# A minibinder against a stress-response A/B barrel protein

The target is a stress-response A/B barrel domain-containing protein from sordariomyceta, possibly a single domain of it: MASKIVRITMFKLPLKEDQQKLLGFYKTLSETATKGGKPYILSLAAGPAYEDVRSQGFTLVARSEFKDMEDMKYYDDGCEAHAELKKGAKTLGVEGVMTVYYTPEVVKG

The starting binder has 68 residues: GWEPVRFPSLPDIVIMRDRARGVYLLAWRDENGEPQVAIARVQDPNASEAEVEAAIRRAVRAAELLDQ

Structure prediction before any mutation:
């Protein structure tokens, strides 16, 4: 089986109204994202971060999962639904973004 | 209302400010010449010019990271 890719994107969005708008954009993404007319994102979850000094100003987190690197790269470069989310995010007061993606090597559960 | 604002250190960014909301609308062209937009929020009405410039630079950088 191909190696799954987990992607984490975190946003510095200080205003709670902006956080709710971005969550709405993620809801639309989850409902509309397709590759070749079929859903391809294996899972997607997004939510506001709990307050903690270790969060370093990140206030919203999105986690997505893809069956392989090809689908993760399609999410970056080919997915119109994701392009719409990026456009919407630029209308918000985003002060920082961190994105990482990886294949889990330690899994429990 | 929106009004133009100039920062000498940011000559390549078109900046419009909405004083009532503490919002700066930003427009520029990236290294490939493509148009870019972003918003910076500065809620402190007494923020210094340096603090506003820093907020603008953070918003520009965030927009660049979203586009990759």
């Amino acid at each position: 089986m191909a190696s799954k890719i987990v992607r984490i994107t975190m946003f510095k969005l200080p205003l709670k109204e902006d956080q709710q708008k971005l969550l709405g954009f993620y809801k639309t993404l989850s409902e509309t994202a397709t590759k070749g007319g079929k859903p391809y994102i294996l899972s997607l979850a997004a939510g506001p971060a709990y307050e903690d000094v270790r969060s370093q100003g990140f206030t919203l987190v999105a986690r997505s999962e893809f069956k392989d690197m090809e689908d993760m790269k399609y999410y970056d470069d080919g997915c119109e639904a994701h392009a719409e989310l990026k456009k919407g995010a630029k209308t918000l007061g985003v002060e920082g973004v961190m994105t990482v993606y990886y294949t889990p090597e330690v899994v429990k559960g | 209302g929106w009004e133009p604002v100039r920062f000498p250190s940011l000559p390549d960014i078109v900046i419009m400010r909405d004083r009532a909301r503490g919002v700066y609308l930003l427009a520029w062209r990236d290294e490939n010449g493509e148009p870019q937009v972003a918003i910076a929020r500065v809620q402190d009405p007494n923020a210094s010019e340096a603090e506003v410039e820093a907020a603008i630079r953070r918003a520009v950088r965030a927009a660049e990271l979203l586009d990759q």

The site runs from a target helix bearing K86, A89, K90, T91 and L92, through the G93–V94 loop, into a strand at E95–V97, with L15 and D18 to one side. The binder meets it with its third strand and its helix. All structures and binding effects here are computed, not measured, and may be mistaken.

Each mutant is made from the incumbent, the best design so far, and compared with it. Mutations always refer to the binder.

## The third strand and target D18

The first mutant combines R41Q and A63Q. On the strand, R41 forms a salt bridge with target D18 and packs against L15 and G93; on the helix, A63 grazes target K90. Predicted affinity falls sharply. Q41 keeps the packing but offers D18 only a neutral hydrogen bond. Q63 reaches target K90 and the A89 backbone, while binder L66 loses target A89 and V97. Both the missing charge and the disturbed helix packing could contribute.

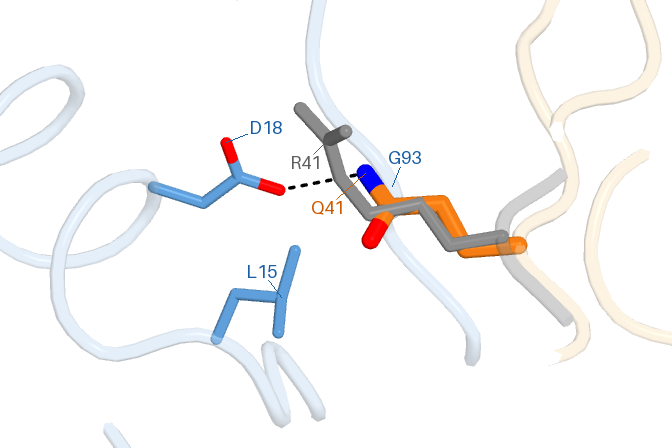
R41Q near target L15, D18 and G93, with the old side chain in gray, the new one in orange and target residues in blue. Throughout, dashed lines are the polar contacts of just the one model drawn; the text follows the consensus of the predictions, so the two can differ.

A38S and R41S put serines in place of an alanine that brushes target K90 and the arginine paired with target D18. Predicted affinity decreases steeply, and no reliable pose emerges. Serine has neither arginine's reach nor its charge, a plausible cause, though A38S may share the blame.

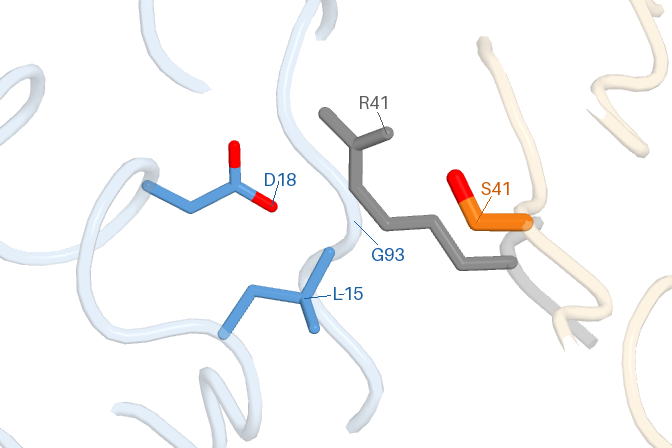
R41S with target L15, D18 and G93.

## The helix over target V94–V97

A62N and L65I alter the helix where A62 rests on target V94 and G96, and L65 on target V97. The result is a large fall in predicted affinity. I65 still meets V97, and N62 keeps its packing while adding hydrogen bonds to the target backbone at V94 and E95. The contacts do not explain the loss, although a polar amide may be costly to bury here.

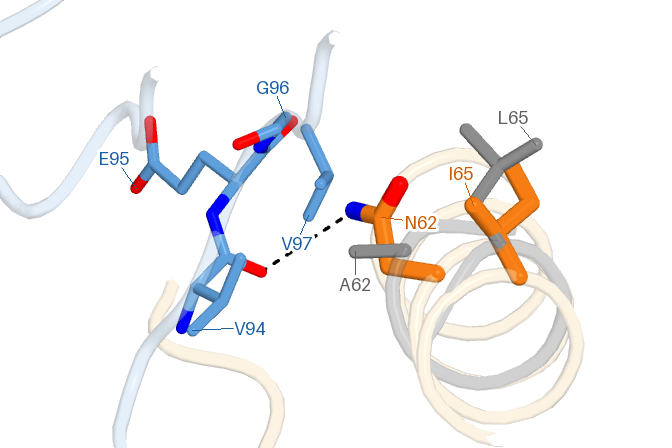
A62N and L65I beside target V94, E95, G96 and V97.

A63Y and L66Y replace the alanine near target K90 and a leucine that packs on target F11, A89 and V97. Predicted affinity falls a long way, leaving no trustworthy model of the complex. Two aromatic rings on one helix face may be more than the site can hold.

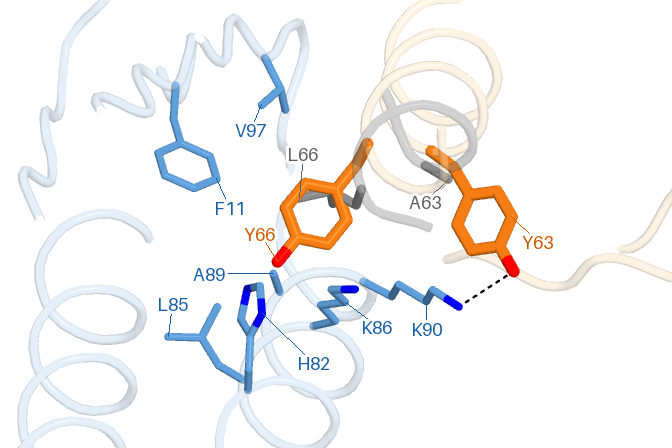
L66Y and A63Y with target F11, H82, L85, K86, A89, K90 and V97.

R58T and L66A shorten that same leucine and an arginine in slight contact with target V94 and E95. Again predicted affinity decreases greatly, and the pose is uncertain. Alanine presumably leaves the hydrophobic patch uncovered, while threonine removes a positive charge near E95.

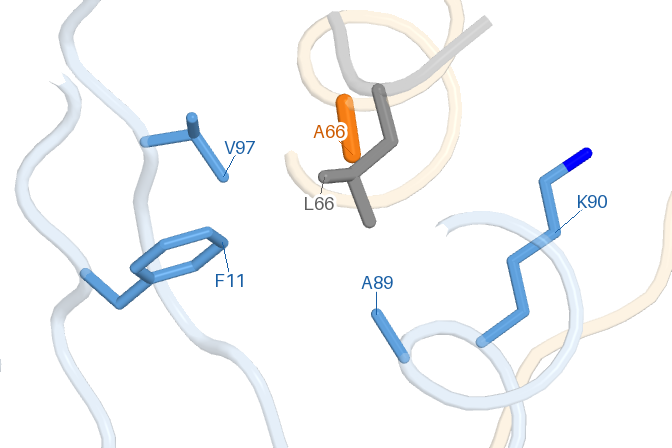
L66A with target F11, A89, K90 and V97.

## The strand alongside target K90–G93

I39T changes a strand residue packed against target T91 and L92, and A59V a helix residue that only skims target V94. Predicted affinity rises, and this mutant becomes the incumbent. T39 keeps T91, and its backbone now hydrogen-bonds to the target backbone at K90 and G93. V59 packs on G93.

Elsewhere, binder Q43 gains target L15 and R58 gains target E95. Binder R41 leaves L15 and G93 and lies near the like charge of target K21, while L66 loses target A89. The smaller threonine may let the backbones approach, but the gain belongs to the pair of mutations.

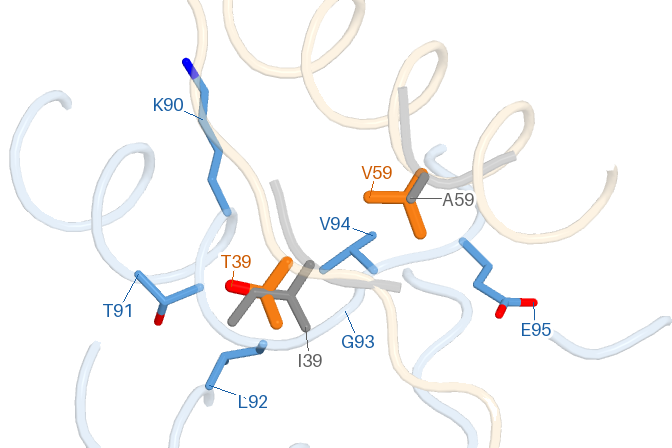
I39T and A59V along target K90, T91, L92, G93, V94 and E95.

A38N and R41P revisit the alanine beside target K90 and the arginine that packs against target D18 and pairs with its charge. Predicted affinity falls heavily, with no dependable pose. Proline removes the charge and a backbone NH, and probably distorts the strand; the asparagine's part is unknown.

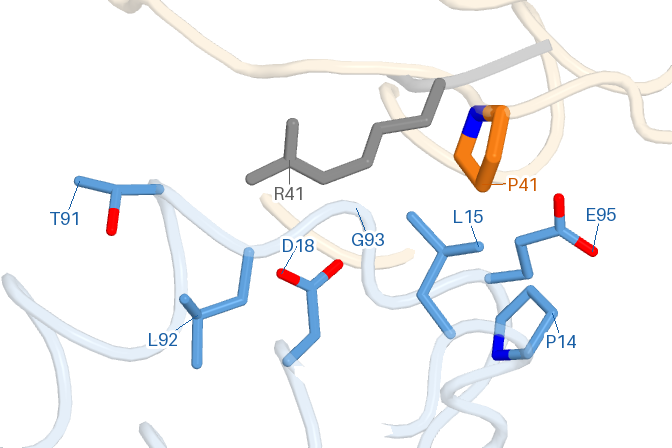
R41P with target P14, L15, D18, T91, L92, G93 and E95.

F7Y changes a loop residue with no lasting target contact, while Q36D changes a strand residue hydrogen-bonded to target K90. Predicted affinity increases, and both mutations are carried forward. D36 forms a salt bridge with K90, and Y7 stays out of the interface. The new charge pair is the likelier cause, though it is not tested alone.

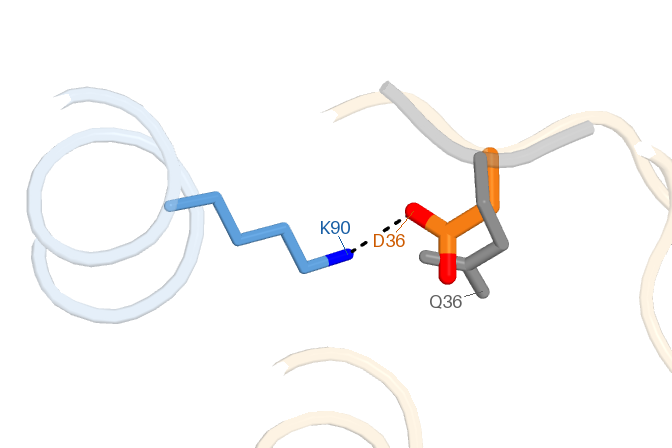
Q36D beside target K90.

## The packing face of the helix

V37I enlarges a strand residue that grazes target K90, and L66F replaces a leucine now packed only on target V97. Predicted affinity decreases. I37 remains marginal, whereas F66 spreads over target F11, A89, K90, V94 and V97. The wider contact does not account for the result; a rigid ring may touch much of the patch yet fit it poorly.

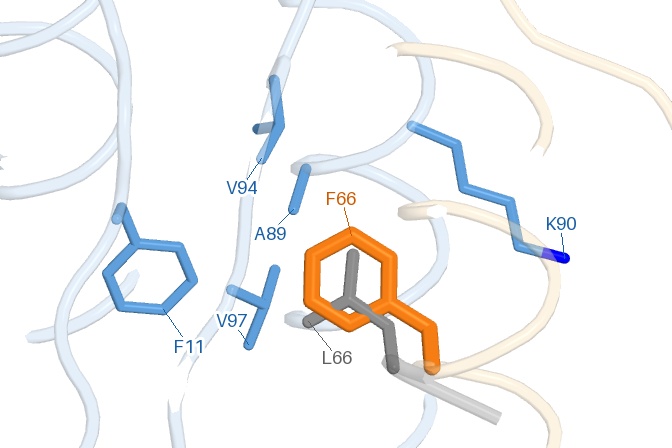
L66F among target F11, A89, K90, V94 and V97.

A55L and A62V enlarge two helix alanines, the first just touching target E95 and the second seated on target V94 and G96. Predicted affinity falls. L55 packs on E95, V62 extends to E95 and V97, and binder L65 gains V97. However, binder R58 loses its packing and salt bridge with E95, and L66 loses V97. The added bulk seems to displace useful contacts.

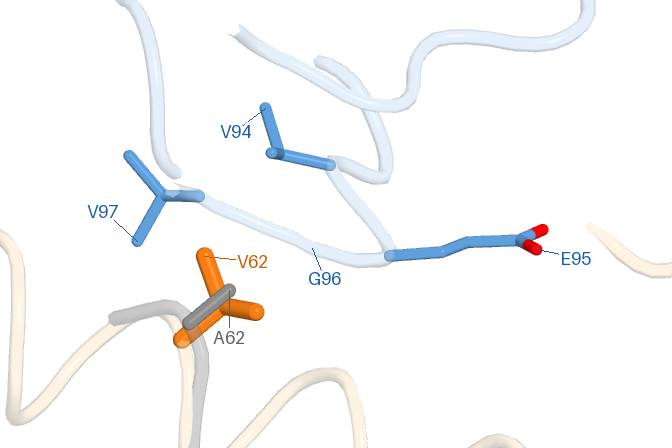
A62V against target V94, E95, G96 and V97.

A55I and L66I place isoleucines at the alanine bordering target E95 and the leucine resting on target V97. Predicted affinity rises, giving a new incumbent. I55 hardly touches E95, but I66 packs against target K86, K90, V94 and V97. Binder R41 also gains a salt bridge with target E17, and D67 packs on K90. Isoleucine branches closer to the backbone than leucine, which may suit a patch lined by valines and the hydrocarbon stems of lysines. A contribution from I55 remains possible.

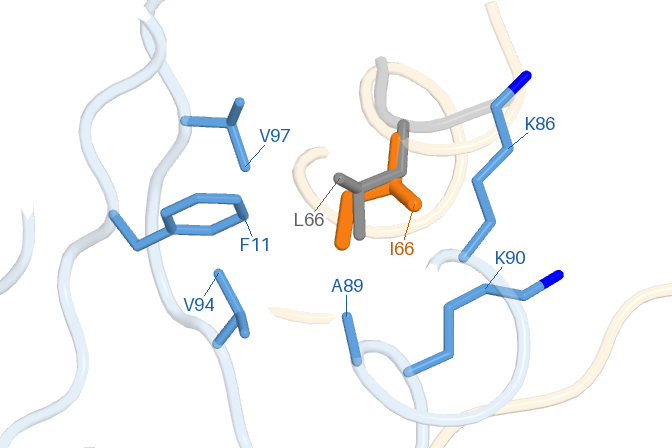
L66I among target F11, K86, A89, K90, V94 and V97.

## The loop at target L15 and the flanks of target K90

Q43R changes a loop residue packed on target L15, and V52I a helix residue with no consistent target contact. Predicted affinity is essentially unchanged, so the incumbent stays. R43 keeps L15 and forms a salt bridge with target D18, but binder R41 stops packing against D18. I52 makes no steady contact. A second arginine may merely compete for an acid that already has a partner.

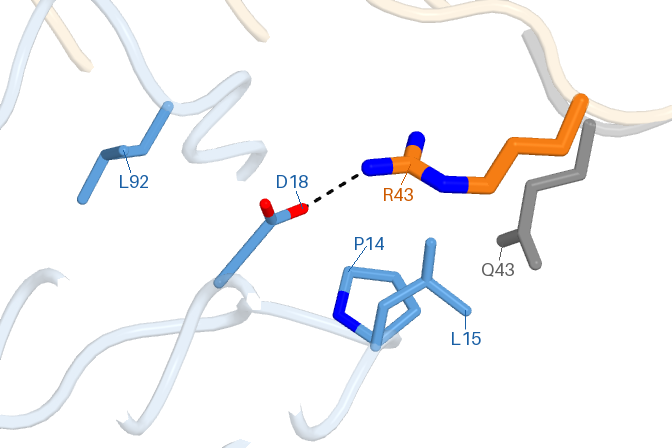
Q43R with target P14, L15, D18 and L92.

A38R and T39H replace neighbours on the strand: the alanine brushing target K90, and the threonine that packs on target T91 and makes backbone bonds to K90 and G93. A steep decrease in predicted affinity follows. R38 packs against K90, bringing positive charges together, and H39 keeps the T91 contact and the K90 bond but loses the G93 bond. The salt bridge from binder D36 disappears, as does packing by R41 on D18 and A63 on K90. Repulsion and crowding are both plausible.

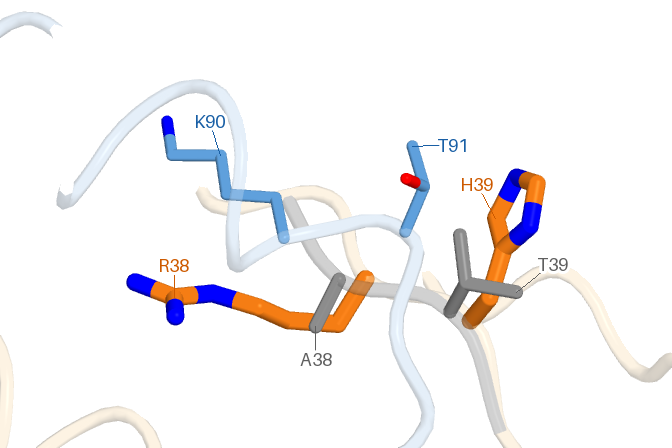
T39H and A38R beside target K90 and T91.

V14R, on the first strand and without steady target contact, accompanies another Q43R at the glutamine against target L15. Predicted affinity holds about level, and neither mutation is kept. R14 finds no stable partner, and R43 packs on L15, this time without a salt bridge. Extra positive charge at these positions appears to offer little.

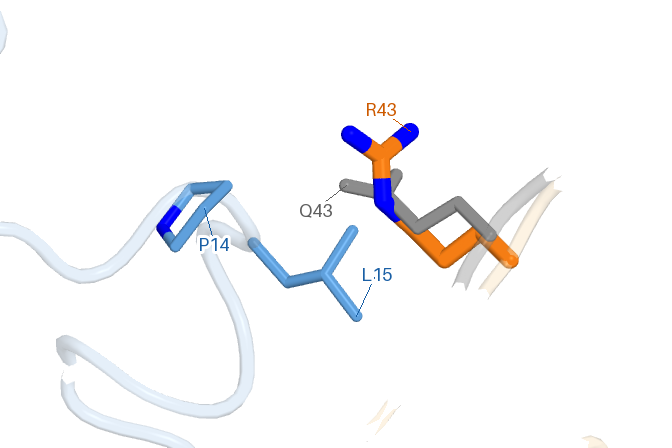
Q43R with target P14 and L15.

V37E and D67S alter a valine that skims target K90 and a helix aspartate that packs against this lysine in a salt bridge. Predicted affinity falls markedly. E37 makes no steady contact, and S67 only grazes target K86 and K90. Binder I66 gains target A89, but D36 loses its salt bridge too, and T39 loses its K90 backbone bond and T91 packing. The hold on K90 appears to depend on where the acids sit, since the new glutamate does not stand in for the aspartate.

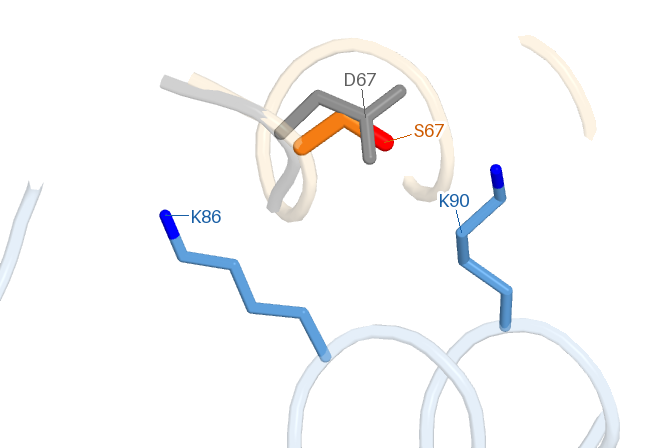
D67S near target K86 and K90.

## The helix from target G93 to V97

R58D reverses the charge of an arginine that packs and pairs with target E95, and V59A restores the original alanine at a position lightly touching target G93, V94 and E95. Predicted affinity decreases. D58 still packs on E95, now acid against acid, and A59 only brushes V94. Binder T39 gains a hydrogen bond to the K90 backbone and R41 reaches G93, but T39 loses its G93 bond and A62 leaves E95. Charge reversal is a likely cost, perhaps compounded by the smaller residue at 59.

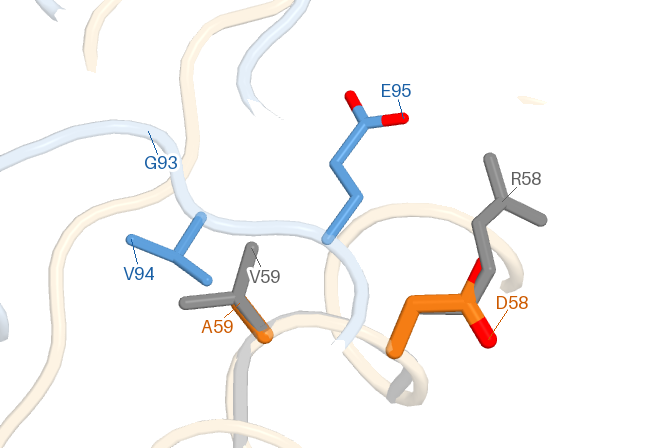
R58D and V59A beside target G93, V94 and E95.

V59L and A62V enlarge the valine bordering target G93–E95 and the alanine packed on target V94, E95 and G96. Predicted affinity falls substantially. L59 scarcely meets V94 and E95, and V62 keeps only V94 and G96. Toward the helix end, I66 gains target A89 and D67 a backbone hydrogen bond to target K86. On the strand, T39 loses its G93 bond, and R41 its E17 salt bridge and D18 packing. Bulk in mid-helix may tip the binder away from those contacts.

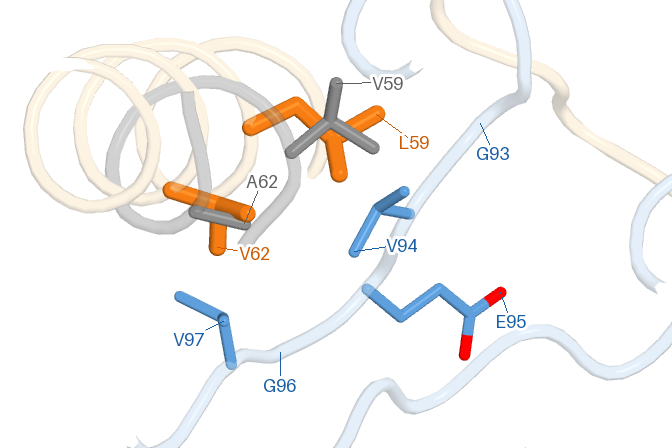
A62V and V59L along target G93, V94, E95, G96 and V97.

A38V and I66T change the alanine beside target K90 and the isoleucine spanning target K86, K90, V94 and V97. The decrease in predicted affinity is large. V38 packs on K90, but T66 retains only K86. Binder A63 and D67 stop packing on K90, and R41 loses its salt bridge with E17. Threonine shares isoleucine's branching but is smaller and polar, so branching alone is probably insufficient.

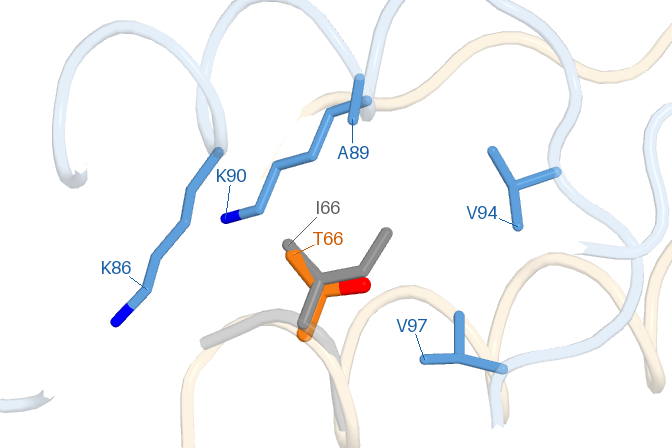
I66T with target K86, A89, K90, V94 and V97.

## The assembled interface

The best design carries F7Y, Q36D, I39T, A55I, A59V and L66I. Its predicted affinity is far higher than that of the starting binder, and its interface is modelled with confidence.

Its sequence is: GWEPVRYPSLPDIVIMRDRARGVYLLAWRDENGEPDVATARVQDPNASEAEVEAIIRRVVRAAELIDQ

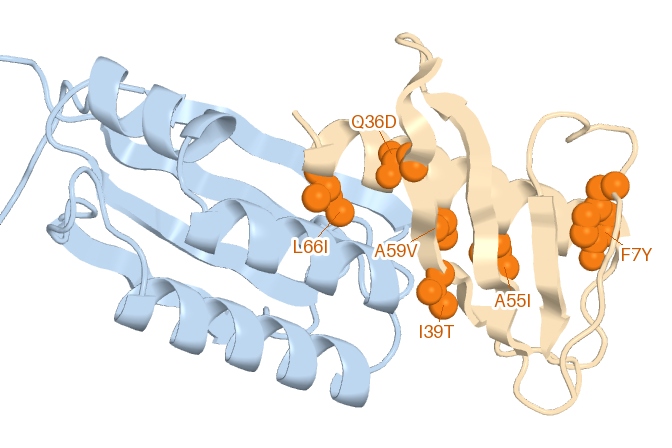
The whole final complex, with the target in pale blue, the binder in pale orange and side chains that differ from the start as orange spheres.

## What the target asks of a binder

Because the mutations come in pairs, preferences at single positions are inferences. The predictions favor matched charges around the site: aspartates at binder positions 36 and 67 for target K90, arginine at 41 for target E17 and D18, and arginine at 58 for target E95. Further arginines at 14 and 43 bring no evident benefit, and glutamine at 43 suffices to cover target L15.

Between those charges, the predictions favor a close fit. Threonine at binder position 39 accompanies backbone bonding to target K90 and G93. On the helix, valine suits 59, alanine suits 62 and 63, and L65 covers target V97. Position 66 does best with isoleucine, a medium-sized hydrophobic side chain that reaches target V94 and V97 as well as K86 and K90.

The changes to avoid are those that recur or stand out in mutants with lower predicted affinity: removing the charge at 41, 58 or 67, enlarging the alanines at 38, 62 or 63, and placing an aromatic, small or polar residue at 66. On this surface, additional contacts help less than side chains sized to let strand and helix sit against the target together.